# Substitutions in a minibinder against spore coat protein I

The target was spore coat protein I from Clostridium botulinum CFSAN001627.

Target sequence: MDNNDIWVIDFDKCKYDYCALDISYCLRRLLRRDGTKWNVELTINFLNQYEKYNTLTIDDYKYILSYLAFPQKYWKISRDYYANISKCNKKAFMSLIEKAVVQHEDQLTFARKFTEYIEFKFGVKL

Starting binder sequence: MPRKRRKKRKKALIKFLKSFEGQLKFLKKLLKNLKKKFPNGKIVKLFAKFLKKMEEIEKFIKKVVKK

Backbone model:
């Protein structure tokens, strides 16, 4: 019977959960700006600078990819619209959702290019 | 890399994917309500297109993560 997993959960929660999450949070804020929106090269350069001081694993990279590819802004807009359909401006909501649809190809292109970088960096095929 | 750190990072990633899946289920519920309130509305067609694109992203991420 392997009891080590119980101790790992308690001790690692405070230190290791925040690294990939903190990186993802910073990158998402940067990538939302008009001048840097969906810029894969900027994302790679940021991570290369970070890795001068801290090593990131392939699972960290997969987490960052998943976090950045998720369209959190449009999820929140949809959640808020659902909560108050009768009071919300239907035309404004549709305009925002249309922007999400238009941006889909850029978002998917970012995810594919970032995945190719991960494959190159770690010598794997995803 | 210690084995316990790897297990922790995989667990966080799986938790994120479950959250993504749950959010897609919620968006499907919103689409049902839009169909009831605006059965022939342009909003229904637009939101269905958005939801389909969200599902494409989820499928891509799930493929990458599981390898």

Every structure and every effect on binding described here was predicted by computer rather than measured.

## Round 1: p.Lys11Arg + p.Phe47Tyr + p.Val64Pro

In the starting binder, Lys11 grazed target Ile9, Phe47 lay against target Ser78, Phe93 and Ile97, and Val64 met target Leu65, Thr115 and Leu126. The modelled interface deteriorated sharply, and the starting sequence remained the working design. The variant could not be placed reliably. Proline may have disrupted the second helix, or the tyrosine hydroxyl may have been hard to bury, but neither was tested alone.

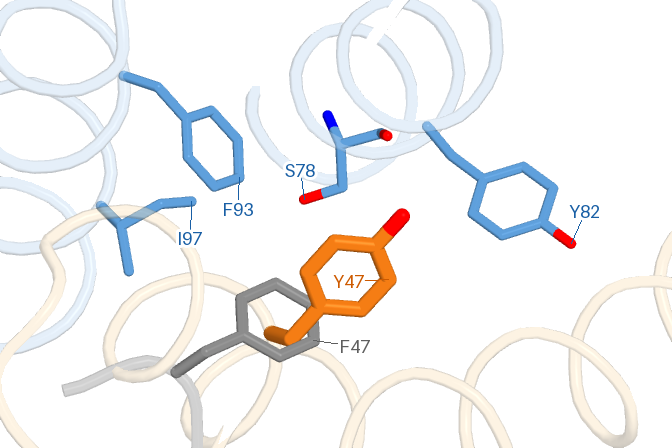
The p.Phe47Tyr substitution laid onto the earlier pose, with the old side chain gray, the new one orange, and target Ser78, Phe93 and Ile97 blue. In every panel, a dashed line is a polar contact in that particular model; some don't hold up in repeat predictions, and the text doesn't count them.

## Round 2: p.Phe26Glu

Binder Phe26, in the first helix, rested on target Arg79 and Tyr82. With glutamate there, the modelled interface held steady, and the substitution was not kept. Glu26 only brushed target Ser78 and Tyr82, while binder Gln23 and Leu27 gained contact with target Tyr74. Such repacking may have offset the lost ring.

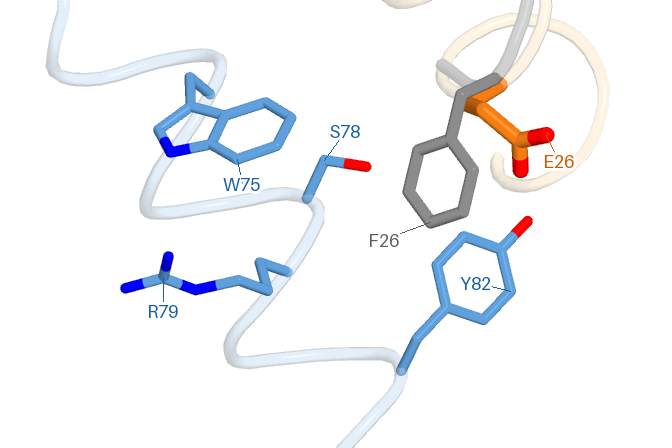
The p.Phe26Glu substitution beside target Ser78, Arg79 and Tyr82.

## Round 3: p.Arg6Asp + p.Leu46Met + p.Lys67Gln

Binder Arg6 lightly touched target Asp59, Leu46 sat against target Met94, Ile97 and Glu98, and the terminal Lys67 reached target Leu126. A large deterioration of the modelled interface followed, and the set was dropped. No dependable pose emerged. Repulsion between the new aspartate and Asp59 was one possible cause, though any of the three could have contributed.

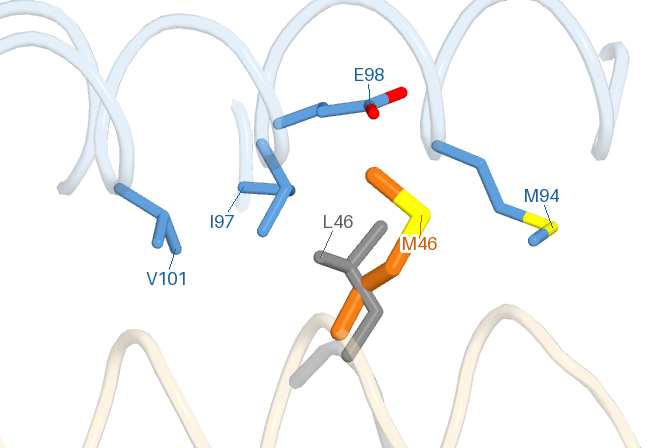
The p.Leu46Met substitution laid onto the earlier pose, near target Met94, Ile97 and Glu98.

## Round 4: p.Lys10Glu

Lys10, in the binder's first helix, made only marginal contact with target Asp59. Reversing its charge made the modelled interface deteriorate severely, so lysine stayed. The variant had no trustworthy placement, but the new carboxylate would probably have faced the acidic target pair Asp59 and Asp60. Charges can repel without close packing.

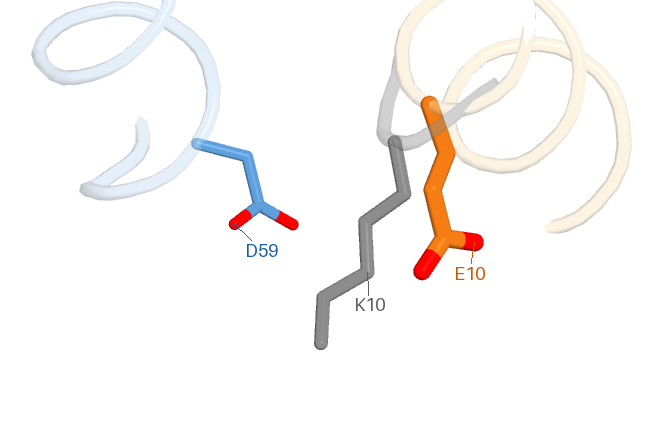
The p.Lys10Glu substitution near target Asp59.

## Round 5: p.Lys8Ser

Binder Lys8 skimmed target Ile9 and Asp17. The modelled interface was essentially unchanged by serine, which was not adopted. Ser8 had no lasting partner, and binder Lys37 lost contact with target Ile85. The lysine at position 8 apparently contributed little.

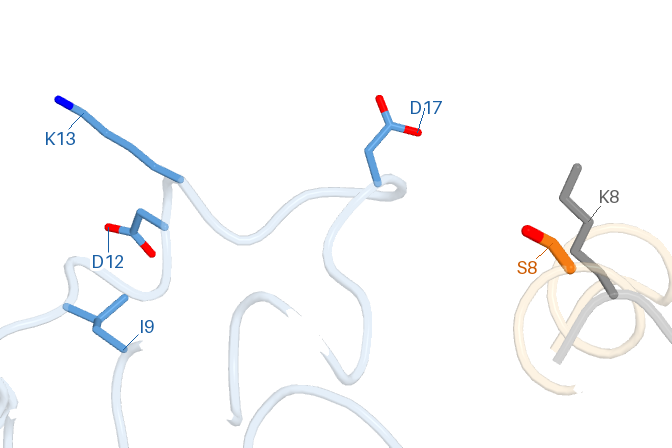
The p.Lys8Ser substitution with target Ile9, Asp12, Lys13 and Asp17.

## Round 6: p.Lys42Pro

At the start of the binder's second helix, Lys42 just reached target Met94. The modelled interface neither improved nor deteriorated, and the working design stood. Pro42 settled against Met94. Proline was probably tolerated because the first turn of a helix does not need the backbone hydrogen bond donor that it lacks.

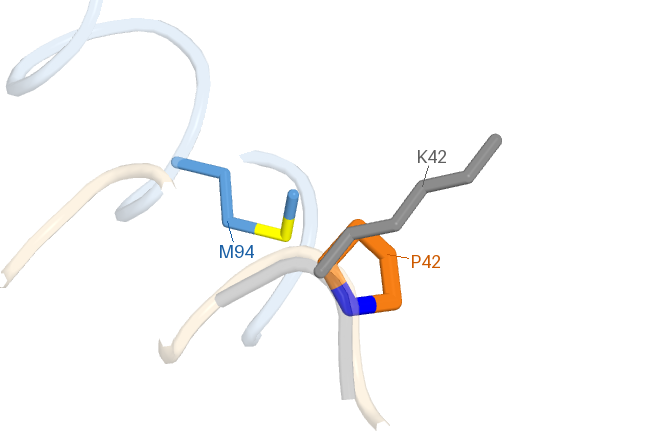
The p.Lys42Pro substitution next to target Met94.

## Round 7: p.Phe20Ile

Phe20, midway along the binder's first helix, leaned on target Phe70. The modelled interface improved, and p.Phe20Ile entered the working design. Ile20 kept the Phe70 contact. Binder Ile57 gained target Phe70 and Pro71 while losing Gln107, binder Phe60 traded target Arg112 for Leu65, and binder Phe16 left Phe70. The smaller hydrophobic side chain may have let both helices close around the target's ring.

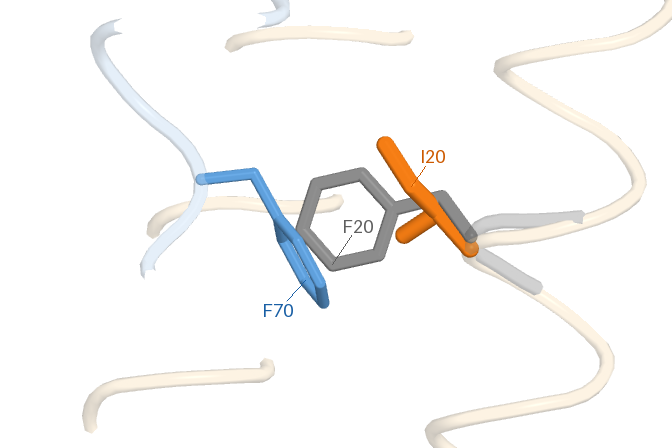
The p.Phe20Ile substitution beside target Phe70.

## Round 8: p.Phe16Arg + p.Leu30Glu + p.Lys42Arg

Binder Phe16 contacted target Ser66 and Tyr67, Leu30 lay on target Ser78 and Tyr82, and Lys42 grazed target Met94. Together the substitutions left the modelled interface about level, and none was kept. Arg16 added target Tyr63 and a hydrogen bond to the Ser66 backbone, Glu30 retained only Tyr82, and Arg42 formed a salt bridge with target Glu98. Binder Phe26 and Asn33 lost their hold on Tyr82, so gains and losses may have cancelled.

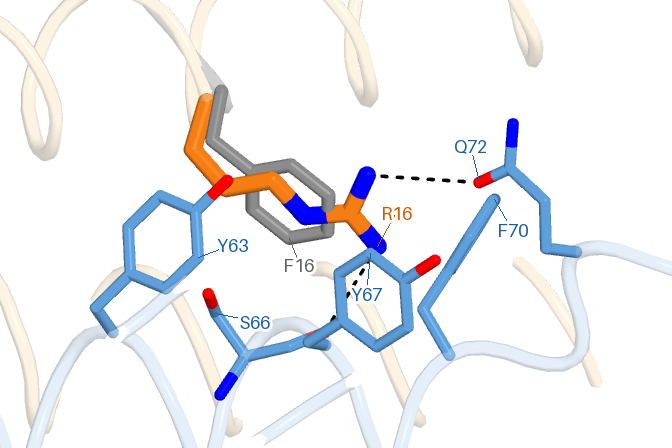
The p.Phe16Arg substitution among target Tyr63, Ser66 and Tyr67.

## Round 9: p.Ile57Tyr

In the binder's second helix, Ile57 nestled against target Phe70, Pro71 and His104. The modelled interface deteriorated greatly, and isoleucine was retained. Tyr57 hydrogen-bonded to the backbone of target Ser66 and touched Ala69 and Phe70, but no longer Pro71 or His104. Binder Glu56 also lost its hydrogen bond to His104, and Phe60 left target Ala111. The ring was probably too bulky for this site, a cost the new bond did not repay.

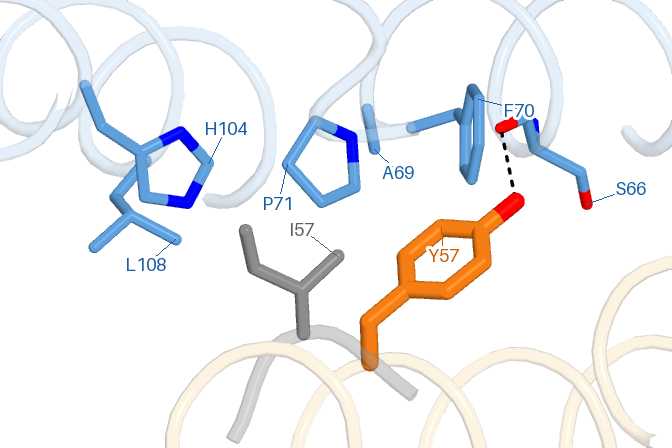
The p.Ile57Tyr substitution with target Ser66, Ala69, Phe70, Pro71 and His104.

## Round 10: p.Ala12Arg

Binder Ala12 rested against target Tyr63. Arginine made no appreciable difference to the modelled interface and was not taken up in this round. Arg12 only brushed target Cys19 and Tyr63, and its charge seemed to find no useful partner.

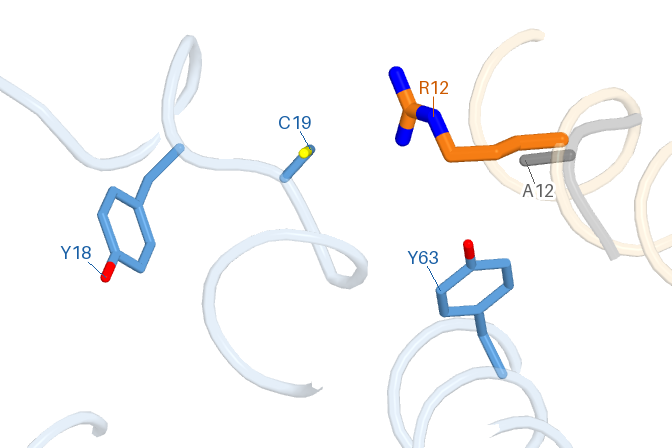
The p.Ala12Arg substitution near target Tyr18, Cys19 and Tyr63.

## Round 11: p.Leu27Gln + p.Phe47Ile + p.Val64Ala

Binder Leu27 lay on target Trp75, Phe47 on target Ser78, Phe93 and Ile97, and Val64 on target Lys62 and Leu65. The result was a steep deterioration of the modelled interface, and the set was discarded. No reliable arrangement was predicted. Making three hydrophobic contacts smaller or more polar probably removed too much packing, though their shares could not be separated.

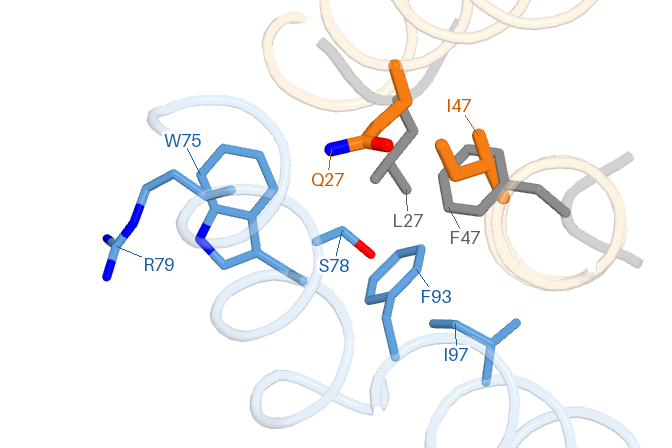
The p.Leu27Gln + p.Phe47Ile substitutions laid onto the earlier pose, with target Trp75, Ser78, Phe93 and Ile97.

## Round 12: p.Arg6Lys + p.Gln23Thr + p.Lys53His

Binder Arg6 had no regular partner, Gln23 touched target Phe70 and Trp75 and hydrogen-bonded to Gln72, and Lys53 lay along target Val101 and His104. The modelled interface stayed much as it was, so the set was left out. Lys6 grazed target Asp59, while Thr23 and His53 preserved their predecessors' packing. The bond to Gln72 disappeared, suggesting that it was dispensable in this combination.

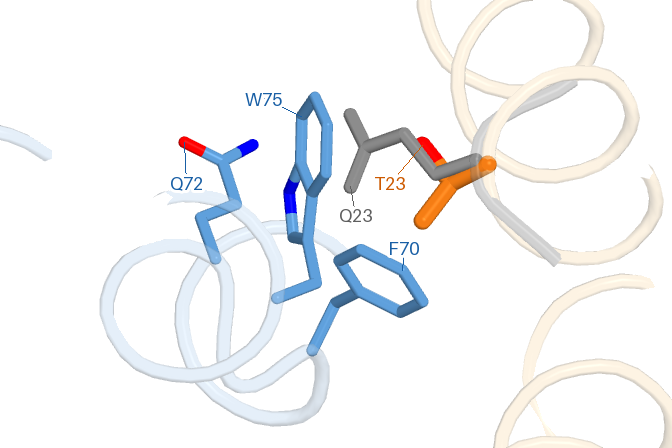
The p.Gln23Thr substitution beside target Phe70, Gln72 and Trp75.

## Round 13: p.Glu56Ile

Binder Glu56 formed a hydrogen bond with target His104. Little changed in the modelled interface, and glutamate remained. Ile56 leaned on the same histidine, so nonpolar contact seemed to compensate for the lost bond.

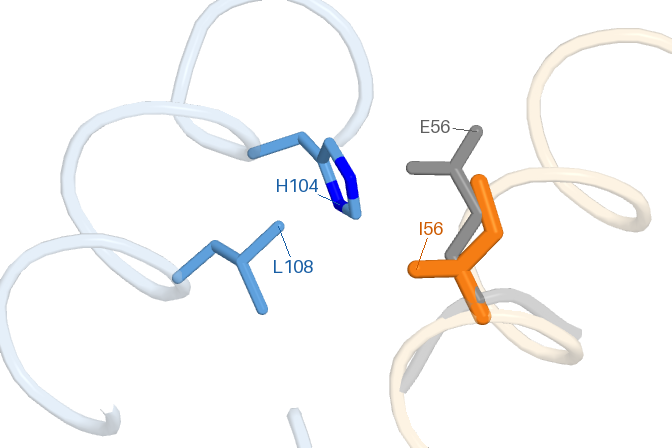
The p.Glu56Ile substitution near target His104 and Leu108.

## Round 14: p.Ala12Arg + p.Leu30Ile + p.Leu34Phe

Along the binder's first helix, Ala12 touched target Tyr63, Leu30 met target Ser78 and Tyr82, and Leu34 scarcely reached target Tyr81 and Ile85. This combination improved the modelled interface, and all three joined the working design. Arg12 skimmed Tyr63, Ile30 kept both partners, and Phe34 fitted against target Tyr81 and Phe93. The larger ring plausibly filled space beside these aromatic residues. Although p.Ala12Arg alone had been neutral, the other two were never isolated, so the credit belonged to the set.

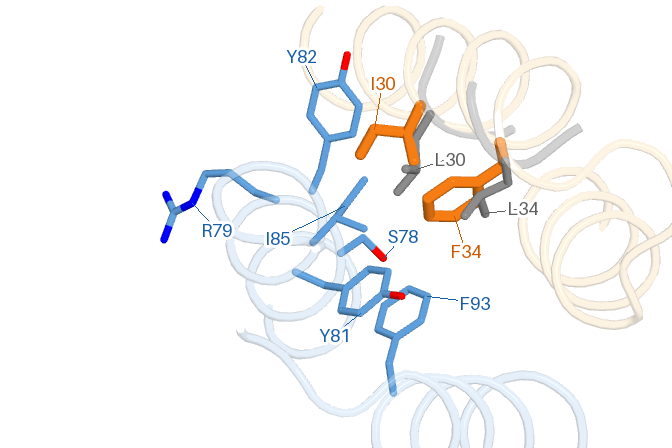
The p.Leu30Ile + p.Leu34Phe substitutions with target Ser78, Tyr81, Tyr82 and Phe93.

## Round 15: p.Phe60Leu

Late in the second helix, binder Phe60 contacted target Leu65, Ala111 and Arg112. Leucine gave a comparable modelled interface and was not carried forward. Leu60 kept only Ala111, but binder Val64 gained packing and a backbone hydrogen bond with target Lys62, which may have made up the difference.

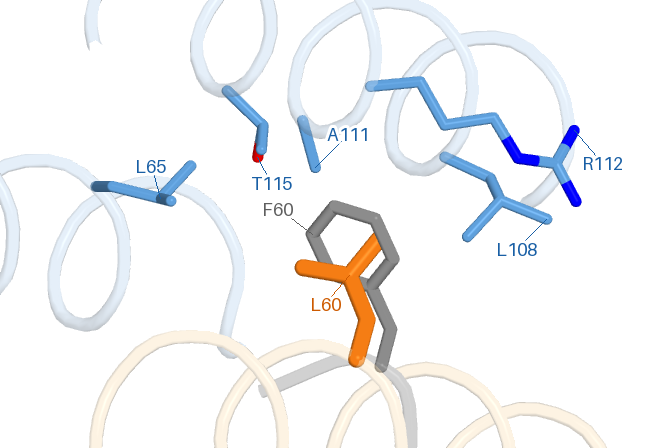
The p.Phe60Leu substitution among target Leu65, Ala111 and Arg112.

## Round 16: p.Phe47Leu + p.Lys53Gln + p.Phe60Gly

Binder Phe47 sat on target Ser78 and Phe93, Lys53 on target His104, and Phe60 on target Leu65, Ala111 and Arg112. Here the modelled interface deteriorated, and the working design was left alone. Leu47 touched target Phe93 and Ile97, Gln53 hydrogen-bonded to the backbone of target Val101, and Gly60 had no stable contact. Glycine removes packing and tends to weaken helices, making it a plausible cause, but the loss of the ring at position 47 could also have mattered.

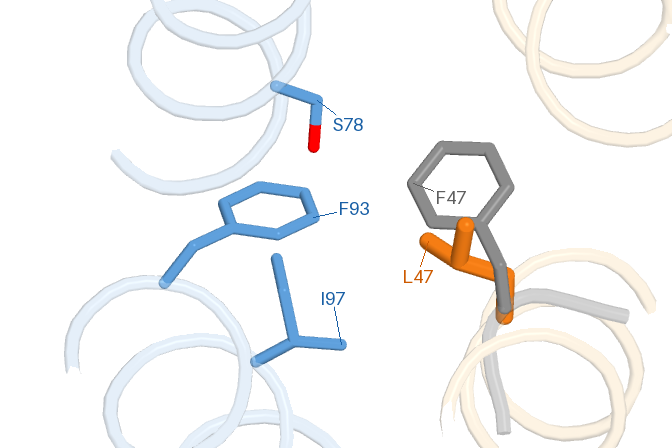
The p.Phe47Leu substitution with target Ser78, Phe93 and Ile97.

## Round 17: p.Ser19Arg

Ser19, in the binder's first helix, had no persistent contact with the target. With arginine, the modelled interface improved, and the substitution passed into the working design. Arg19 found no steady partner either, although binder Leu24 now reached target Phe70. The contacts did not explain the gain directly; arginine's greater tendency to form helices may have played a part.

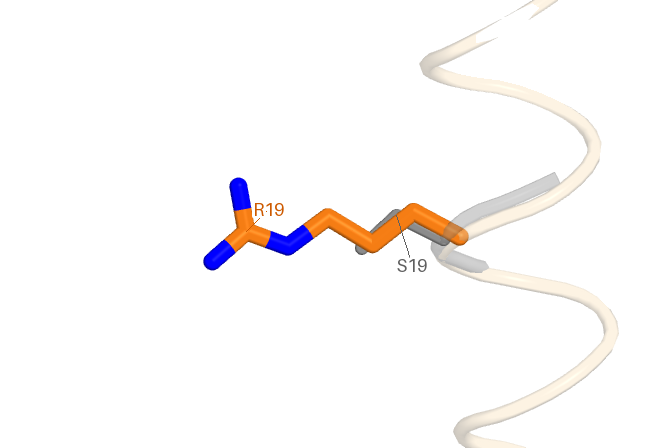
The p.Ser19Arg substitution, with no target residue near enough to be drawn.

## Round 18: p.Leu13Ala

Binder Leu13 lay against target Lys62 and Tyr63. Trimming it left the modelled interface roughly the same, and leucine was kept. Ala13 still touched Tyr63, and binder Lys10 came to rest on target Asp59. A large side chain appeared unnecessary here.

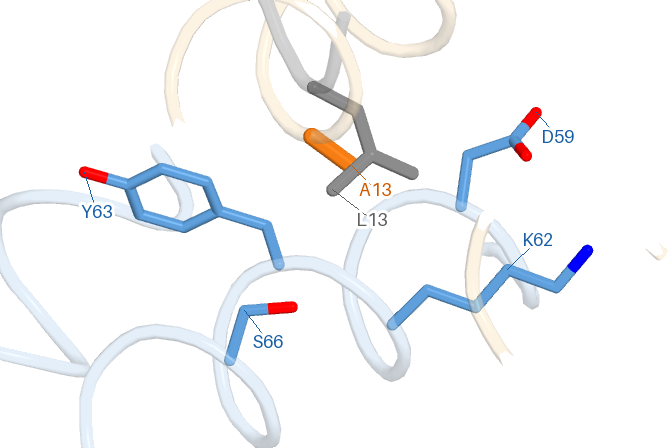
The p.Leu13Ala substitution near target Asp59, Lys62 and Tyr63.

## Round 19: p.Ile43Leu

Early in the second helix, binder Ile43 met target Tyr81, Lys90, Phe93 and Met94. The modelled interface showed no clear shift, so isoleucine stayed. Leu43 held all of these partners except Tyr81, suggesting that the site accepted either hydrophobic shape.

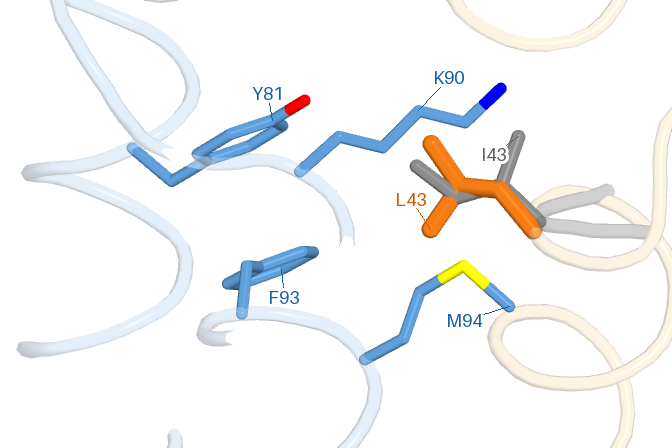
The p.Ile43Leu substitution among target Tyr81, Lys90, Phe93 and Met94.

## Final design: p.Ala12Arg + p.Ser19Arg + p.Phe20Ile + p.Leu30Ile + p.Leu34Phe

The best design overall combined the substitutions from rounds 7, 14 and 17. Its modelled interface was greatly improved over the start and was predicted with confidence.

Final binder sequence: MPRKRRKKRKKRLIKFLKRIEGQLKFLKKILKNFKKKFPNGKIVKLFAKFLKKMEEIEKFIKKVVKK

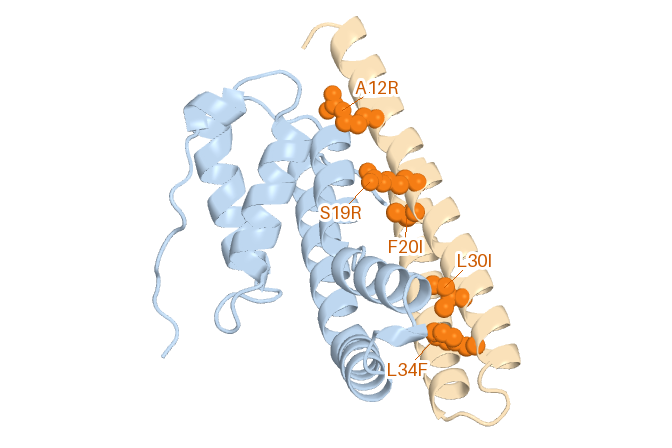
The whole final complex, with the target pale blue, the binder pale orange and the side chains that differ from the start as orange spheres.

## What this target wants from a binder

The predictions favored two helices presenting well-fitted hydrophobic side chains. Around target Phe70 and Pro71, that meant isoleucine at binder positions 20 and 57, where the aromatic residues examined fared worse. Near target Ser78, Tyr81, Tyr82 and Phe93, the favored design carried Ile30 and Phe34, introduced together, alongside Ile43 and Phe47. Every variant that replaced Phe47 deteriorated, though always with other substitutions present.

Near target Asp59 and Asp60, the predictions favored keeping positive charge: binder Arg9 formed a salt bridge with Asp60, and lysine far outperformed glutamate at position 10. Arginine was also preferred to serine at position 19, despite lacking a direct partner. Binder positions 8, 13, 26, 42 and 56 tolerated quite different side chains, and leucine served at 43 and 60.

The clearest things to avoid in the models were an acid at binder position 10 and a bulky ring at 57. Proline or glycine late in the second helix, and thinning several hydrophobic contacts at once, were suspect on the evidence of combined substitutions. A new hydrogen bond or salt bridge did not guarantee better predicted binding, particularly when packing was lost along with it.